# A helical minibinder on a transglutaminase-like domain

The binder covered a surface where a helix, a strand and neighboring loops of the target came together, presenting aromatic and aliphatic side chains alongside asparagines and arginines. The target was a transglutaminase-like domain-containing protein from Leptospiraceae, and the 76-residue binder met it with its second and third helices.

Target sequence: MAYDNMKITIVDLESYKQTVDECRRIAREHRDDILPYLSSRTNLFDWYNVIRSLQYVADPVGLETISRPAYTLLRYWNGPRDCDDKTVLILSFCYLHEIPCRMIVCGQTPAPHHIYPEVKLNVWMPADATYPHRSVFGRRLYSEVFREVFDA

Starting binder: SAEERIEEMVKEAADILKRVGHDPAYQAARSNISMVVSAFRYAREDDDDDDDEEDAEYYISLIRQIVEDYAARARQ

Computed backbone of the complex, before any changes:
């Protein structure tokens, strides 16, 4: 059994497009991982706040990882929980509930450094759950000198 | 105040949505507005920032956009 595929995916630091592709793949393939955490009444904002409350844990230096939702959600998970992991969790909910969603790659300089989801609630709005205290539903975290939109 | 402005916009939005339609899209738009209002209120409770008026204006803009999108689609 290929257990290394079931927990963490490692991506090339040189390509943010690879990060986008892997976030999409993992969310599509493993969205059911979030089901034990949902009730029939959990809406997107409820889920957003659950994900925002997860402690931010940056990737190890020099190693970009994207974790499967089942592991990111564990209370005792000692692996990363950074912007791409949080993005996967929001996309997973959107896929399960057929909410239109997409990914934004952005940077405060021409060099991108951040990824987050947008969700379409009549209009596109940010659902960036990266930081427990700084992140606010509906608002961007950073000025976006670089911005590129990707289909989810 | 910022809270009063949000409440006023929510009331205006509800009246507009009711006049335009009563279908499932109406319920979705109402739900989406409710989530935006909750986000505004949550952000205020979590942050002591003095720029509440700028925050309110941003969320009012989102509510307005939701209403305009629904009204445009309902006319088709």
């Amino acid at each position: 059994m290929a257990y290394d595929n079931m927990k963490i995916t490692i991506v090339d630091l040189e390509s943010y497009k690879q990060t986008v592709d892997e976030c999409r793949r993992i969310a599509r393939e493993h969205r059911d991982d979030i089901l034990p955490y949902l009730s029939s009444r959990t809406n997107l904002f409820d889920w957003y706040n659950v994900i925002r409350s997860l402690q931010y844990v940056a990737d190890p230096v020099g190693l970009e990882t994207i974790s499967r939702p089942a592991y990111t959600l564990l209370r005792y998970w000692n692996g990363p929980r950074d912007c791409d992991d949080k993005t996967v969790l929001i996309l997973s909910f959107c896929y399960l509930h057929e909410i239109p969603c997409r990914m934004i790659v952005c940077g405060q300089t021409p060099a991108p450094h951040h990824i987050y989801p947008e969700v379409k609630l009549n209009v596109w709005m940010p659902a960036d759950a990266t930081y427990p205290h700084r992140s606010v539903f509906g608002r961007r975290l950073y000025s976006e000198v670089f911005r590129e939109v990707f289909d989810a | 105040s910022a809270e009063e402005r949000i409440e006023e916009m929510v009331k205006e939005a509800a009246d507009i949505l009711k006049r335009v339609g009563h279908d499932p899209a109406y319920q979705a738009a109402r739900s989406n507005i409710s989530m935006v209002v909750s986000a505004f209120r949550y952000a205020r409770e979590d942050d002591d920032d003095d720029d509440d008026e700028e925050d309110a204006e941003y969320y009012i803009s989102l509510i307005r956009q939701i209403v305009e999108d629904y009204a445009a689609r309902a006319r088709q």

All structures and binding changes described here were computed, and none was measured in the laboratory. Each mutant was compared with the parent, the best design up to that point.

## Y58E

Binder Tyr58, in helix 3, lay against the target's Gly138 and Arg139 and hydrogen-bonded to the Gly138 backbone. With Y58E, predicted binding was comparable, and the parent stayed. Glutamate lost the glycine contacts but formed a salt bridge with Arg139, probably an even trade.

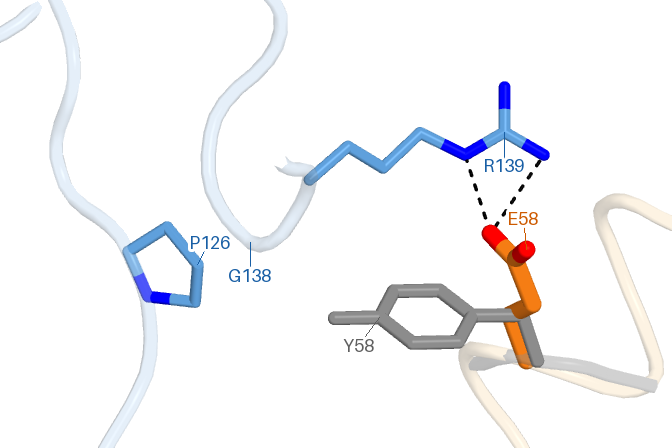
Y58E with target Pro126, Gly138 and Arg139; close-ups show the old side chain gray, the new one orange and target residues blue. In every panel, a dashed line is a polar contact in that particular model; the discussion ignores those that don't recur across predictions.

## L62V

Binder Leu62, in helix 3, only grazed the target's Gly138. Introducing L62V was expected to leave binding about the same, and it was not kept. Valine packed against target Val123 and Met125. Binder Tyr58 and Tyr59 also reached Met125, but Tyr58 lost its backbone hydrogen bond and its Arg139 contact, perhaps cancelling the gains.

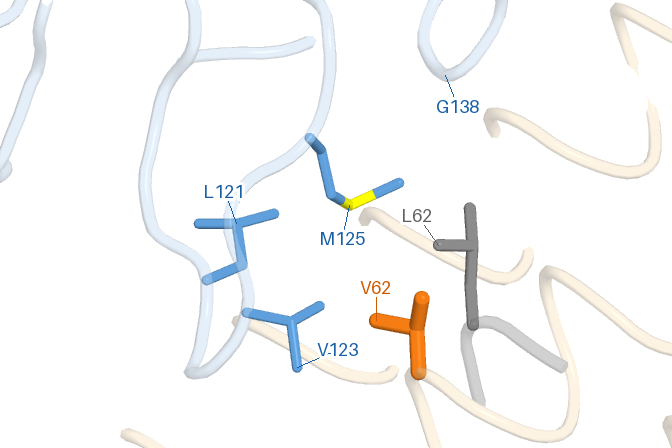
L62V with target Leu121, Val123, Met125 and Gly138.

## D69Q

Binder Asp69, in helix 3, rested on the target's Asn122 and hydrogen-bonded to it. D69Q weakened the predicted interaction and was dropped. The mutant could not be placed reliably, but a short carboxylate may accept the asparagine's hydrogen bond better than a longer, neutral amide.

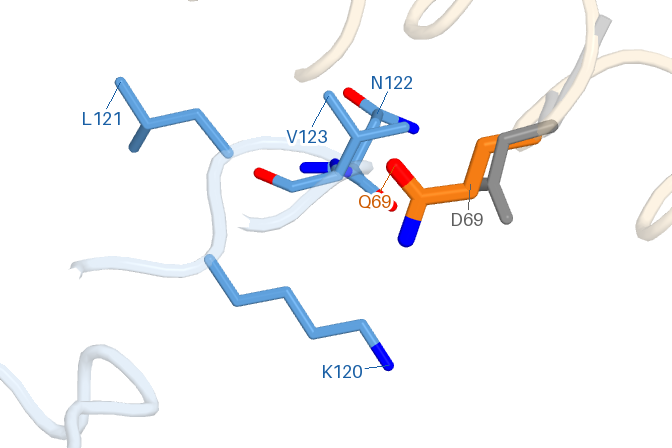
D69Q laid onto the parent's pose, with target Lys120, Leu121, Asn122 and Val123.

## A29T

Binder Ala29, in helix 2, made only marginal contact with the target's Asn122. With A29T, predicted binding was better, and the mutant became the parent. Threonine hydrogen-bonded to Asn122, which a methyl side chain cannot do, and this plausibly explained the gain.

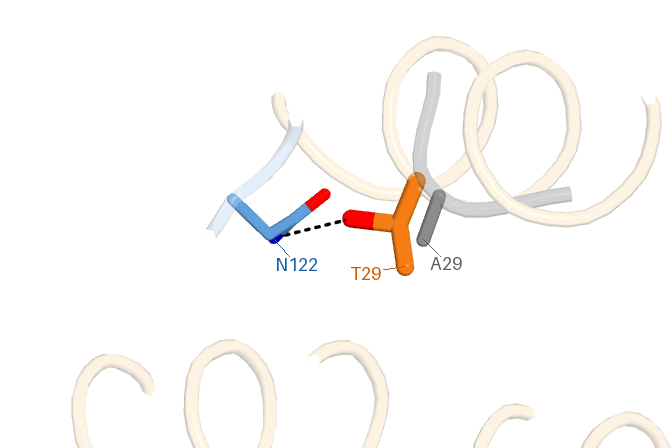
A29T with target Asn122.

## A39L and Y59I

Binder Ala39, in helix 2, sat against the target's Phe45 and Phe137, while Tyr59, in helix 3, hydrogen-bonded to the Phe137 backbone. Introducing A39L and Y59I was predicted to weaken binding greatly, and both were discarded. No dependable pose emerged. Leucine may have crowded the rings, and isoleucine lacks tyrosine's hydroxyl, but the effects could not be separated.

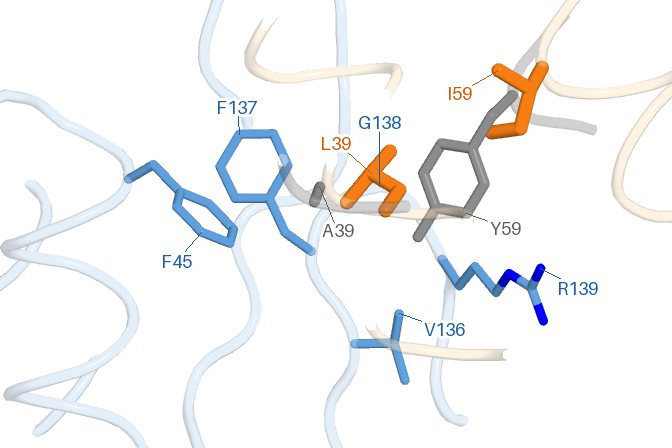
A39L and Y59I with target Phe45, Val136, Phe137, Gly138 and Arg139.

## Q65E and I66L

In binder helix 3, Gln65 touched the target's Val123 and Ile66 its Asn122. Together, Q65E and I66L sharply weakened the predicted interaction, and the parent stood. The mutant's placement was uncertain. A charge beside valine, the altered branching at position 66, or both could have been responsible.

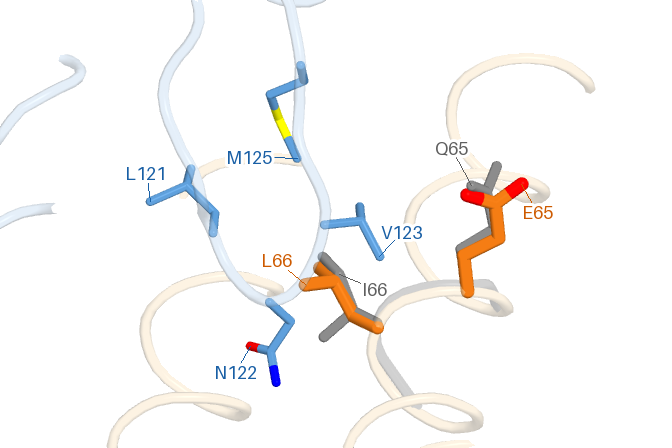
Q65E and I66L laid onto the parent's pose, with target Leu121, Asn122, Val123 and Met125.

## T29S

Binder Thr29 hydrogen-bonded to the target's Asn122. With T29S, binding was likely to be comparable, so threonine remained. Serine kept the bond, suggesting that the hydroxyl mattered more than the methyl group. Binder Arg73 also came near the like-charged target Lys120, with no evident net penalty.

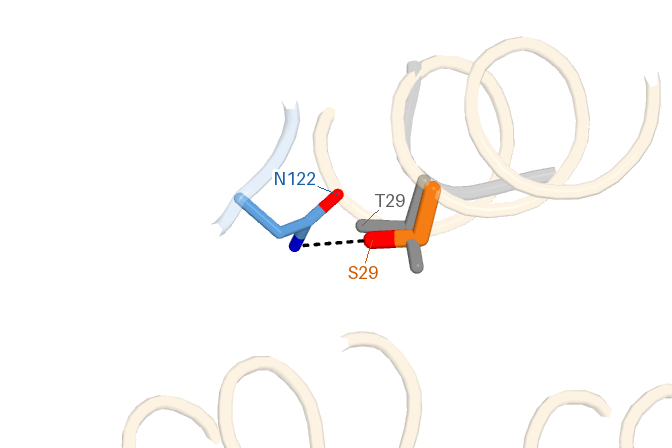
T29S with target Asn122.

## L62D

In this parent, binder Leu62 lay against the target's Met125. Introducing L62D was expected to weaken binding severely, and leucine was retained. The model found no convincing pose. Since valine had been tolerated, the likely cost was stripping water from a carboxylate in a nonpolar setting.

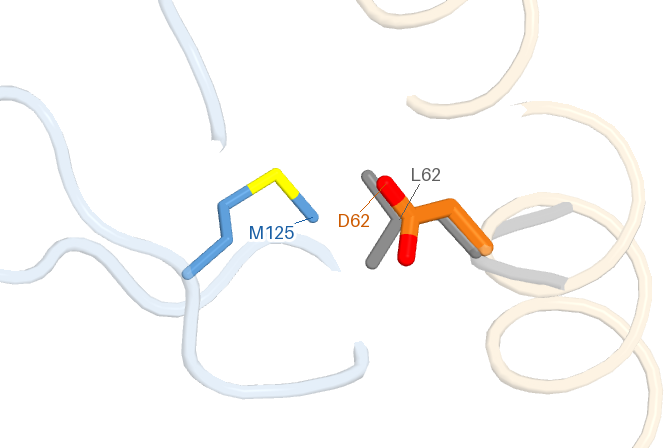
L62D laid onto the parent's pose, with target Met125.

## Y42Q

Binder Tyr42, in helix 2, leaned on Phe45, Asn49 and Arg52 of the target's helix. Y42Q strengthened the predicted interaction and was carried forward. Glutamine still touched Phe45 and now hydrogen-bonded to Asn49. A flexible amide apparently suited this partly polar patch better than a bulky ring.

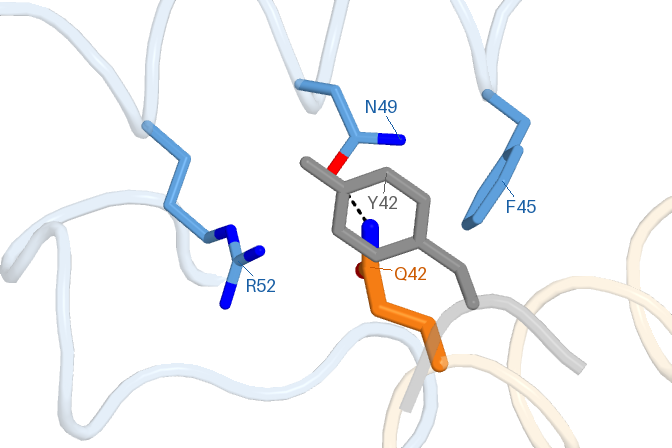
Y42Q with target Phe45, Asn49 and Arg52.

## D50E

Binder Asp50 lay in a loop without lasting target contact. With D50E, predicted binding was comparable, and the parent was unchanged. Glutamate carried the same charge and likewise found no partner.

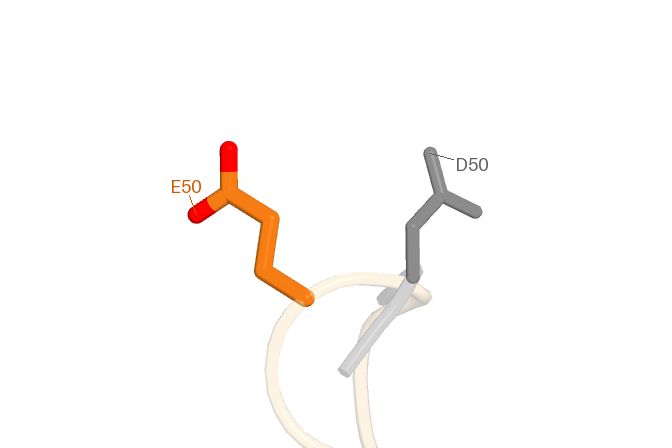
D50E, with no target residue near enough to draw.

## S38D

Binder Ser38, in helix 2, touched the target's Phe45. Introducing S38D left modelled binding about the same, and serine stayed. Aspartate kept the ring contact but gained no partner for its charge.

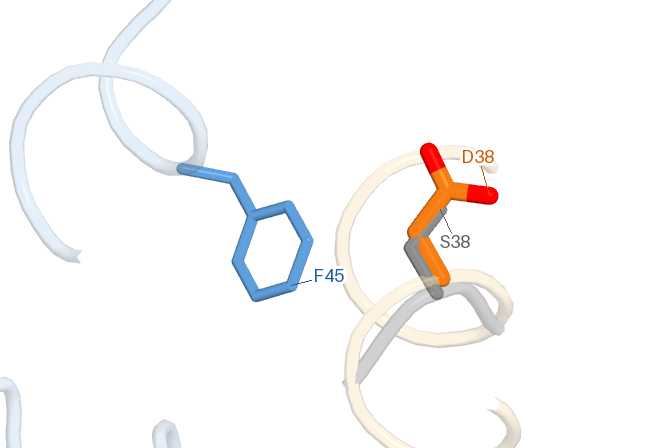
S38D with target Phe45.

## V10A and M35I

Binder Val10, in helix 1, had no persistent target contact, whereas Met35, in helix 2, spanned the target's Asn43, Leu44, Phe45 and Leu121. V10A with M35I strengthened the predicted interaction, and this mutant became the parent. Ala10 remained off the interface. Ile35 gave up Asn43 and Leu44, kept Phe45 and Leu121, and reached Phe137. A compact, branched side chain may have fitted this hydrophobic cluster better, although neither mutation was tested alone.

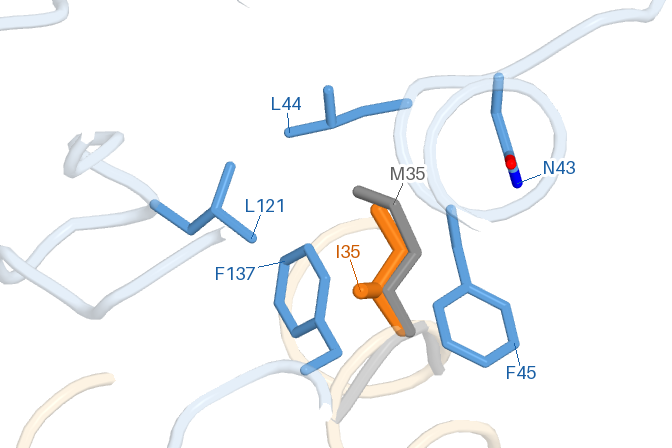
M35I with target Asn43, Leu44, Phe45, Leu121 and Phe137.

## Y59R and R73Q

In binder helix 3, Tyr59 hydrogen-bonded to the backbone of target Phe137 and lay against Arg139, while Arg73 just brushed target Asn122. With Y59R and R73Q, binding was likely to be far poorer, and neither was kept. No trustworthy pose was obtained. Losing the tyrosine and placing a positive charge near Arg139 offered a plausible cause, though R73Q may have contributed.

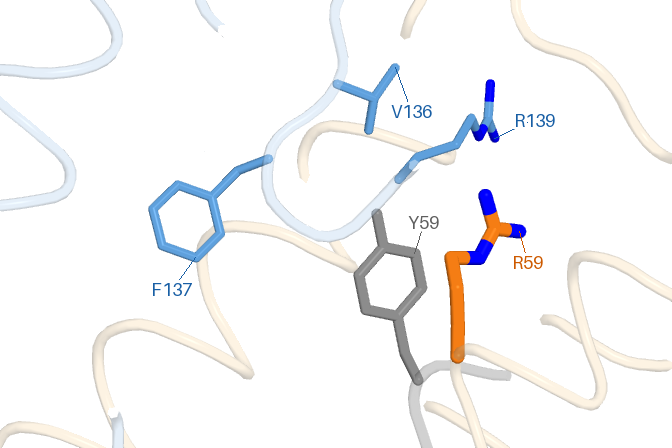
Y59R with target Val136, Phe137 and Arg139.

## S38D revisited

Binder Ser38 still touched the target's Phe45, in a parent now carrying Ala10 and Ile35. Introducing S38D here was predicted to weaken binding, and it was rejected. Aspartate again contacted Phe45, so the contacts did not explain the different result. Tolerance of this charge may have depended on its surroundings, including Ile35 a helical turn away.

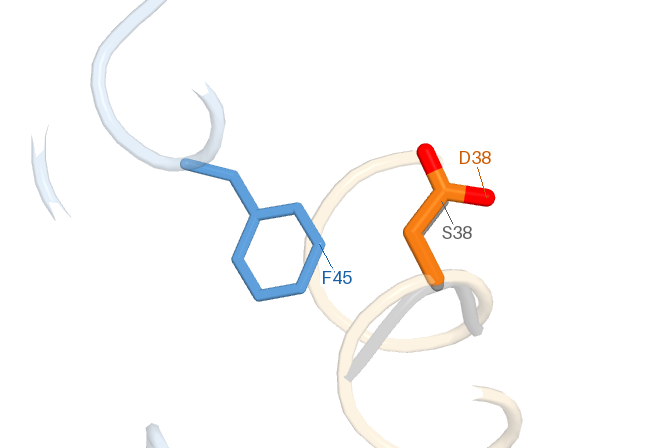
S38D with target Phe45.

## Q65A

Binder Gln65 rested on the target's Val123. Q65A left the predicted interaction essentially alone and was not adopted. Alanine still reached Val123, implying that glutamine's amide contributed little.

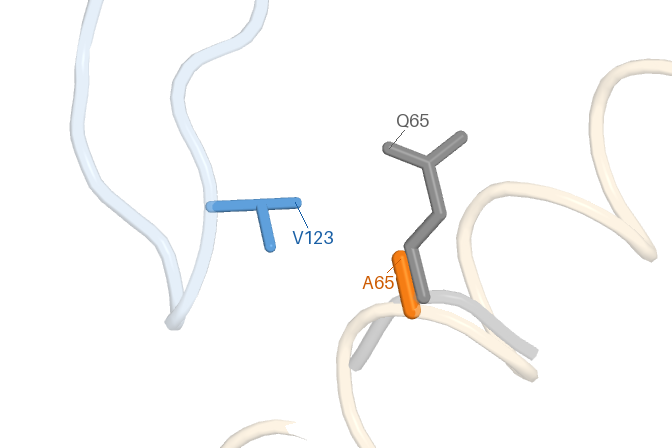
Q65A with target Val123.

## D50E revisited

Binder Asp50, in its loop, still had no stable target contact. With D50E, binding was again expected to be comparable, and aspartate stayed. The longer side chain did not engage the target either.

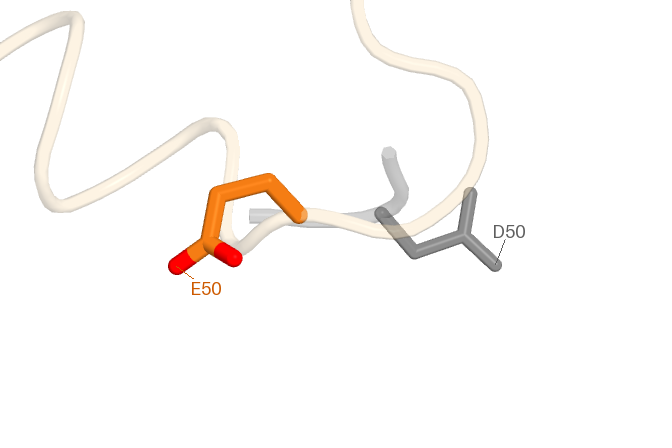
D50E, with no target residue within drawing distance.

## D46E

Binder Asp46, in helix 2, formed a salt bridge with the target's Arg52. Introducing D46E left predicted binding about the same, and the parent was retained. Glutamate preserved the bridge, probably because the flexible arginine could accommodate either length.

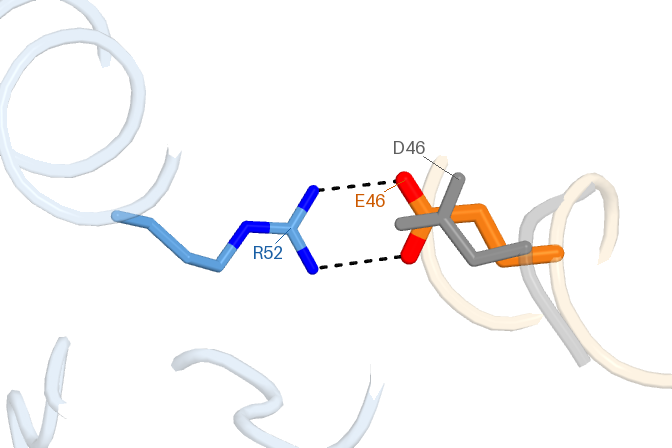
D46E with target Arg52.

## The resulting design

The best design carried V10A, A29T, M35I and Y42Q. Its interface was modelled with confidence, and it was predicted to bind far better than the starting binder.

Final binder: SAEERIEEMAKEAADILKRVGHDPAYQATRSNISIVVSAFRQAREDDDDDDDEEDAEYYISLIRQIVEDYAARARQ

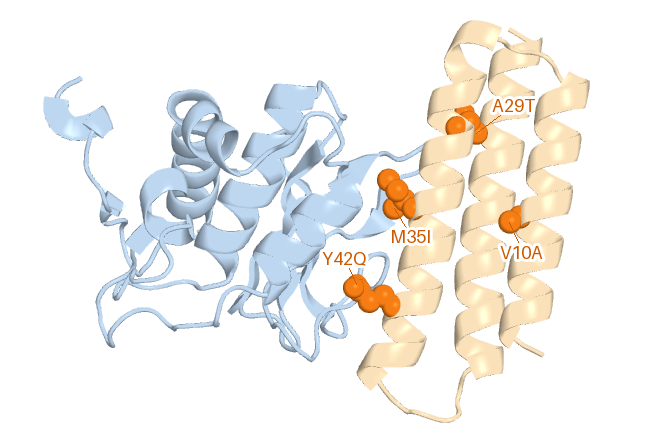
The final complex, with the target pale blue, the binder pale orange and side chains that differ from the start as orange spheres.

## What the target asks of a binder

The predictions favored nonpolar side chains over the target's Phe45, Leu121, Met125 and Phe137. The binder supplied Ile35, Val36 and the small Ala39 there, with leucine or valine acceptable at position 62. On target Val123, alanine served as well as glutamine at binder position 65.

Around this patch they favored well-matched polar groups. Target Asn122 hydrogen-bonded to binder Asn32 and Asp69 and was touched by Ile66. A hydroxyl at binder position 29 also appeared helpful, although its bond was not among the final model's contacts. In that model, binder Gln42 hydrogen-bonded to target Asn49 and Arg52, and binder Asp46 and Asp55 paired with target Arg52 and Arg139, respectively. Binder Tyr58 and Tyr59 bonded to the backbone of the target's Phe137–Gly138 loop. Glutamate could stand in at position 46 or 58.

The predictions argued against aspartate at binder position 62, glutamine at 69 and, in the later parent, aspartate at 38. They also disfavored the pairs A39L/Y59I, Q65E/I66L and Y59R/R73Q. Tyr59 was replaced in two of these and seemed worth preserving, though its own contribution was never isolated.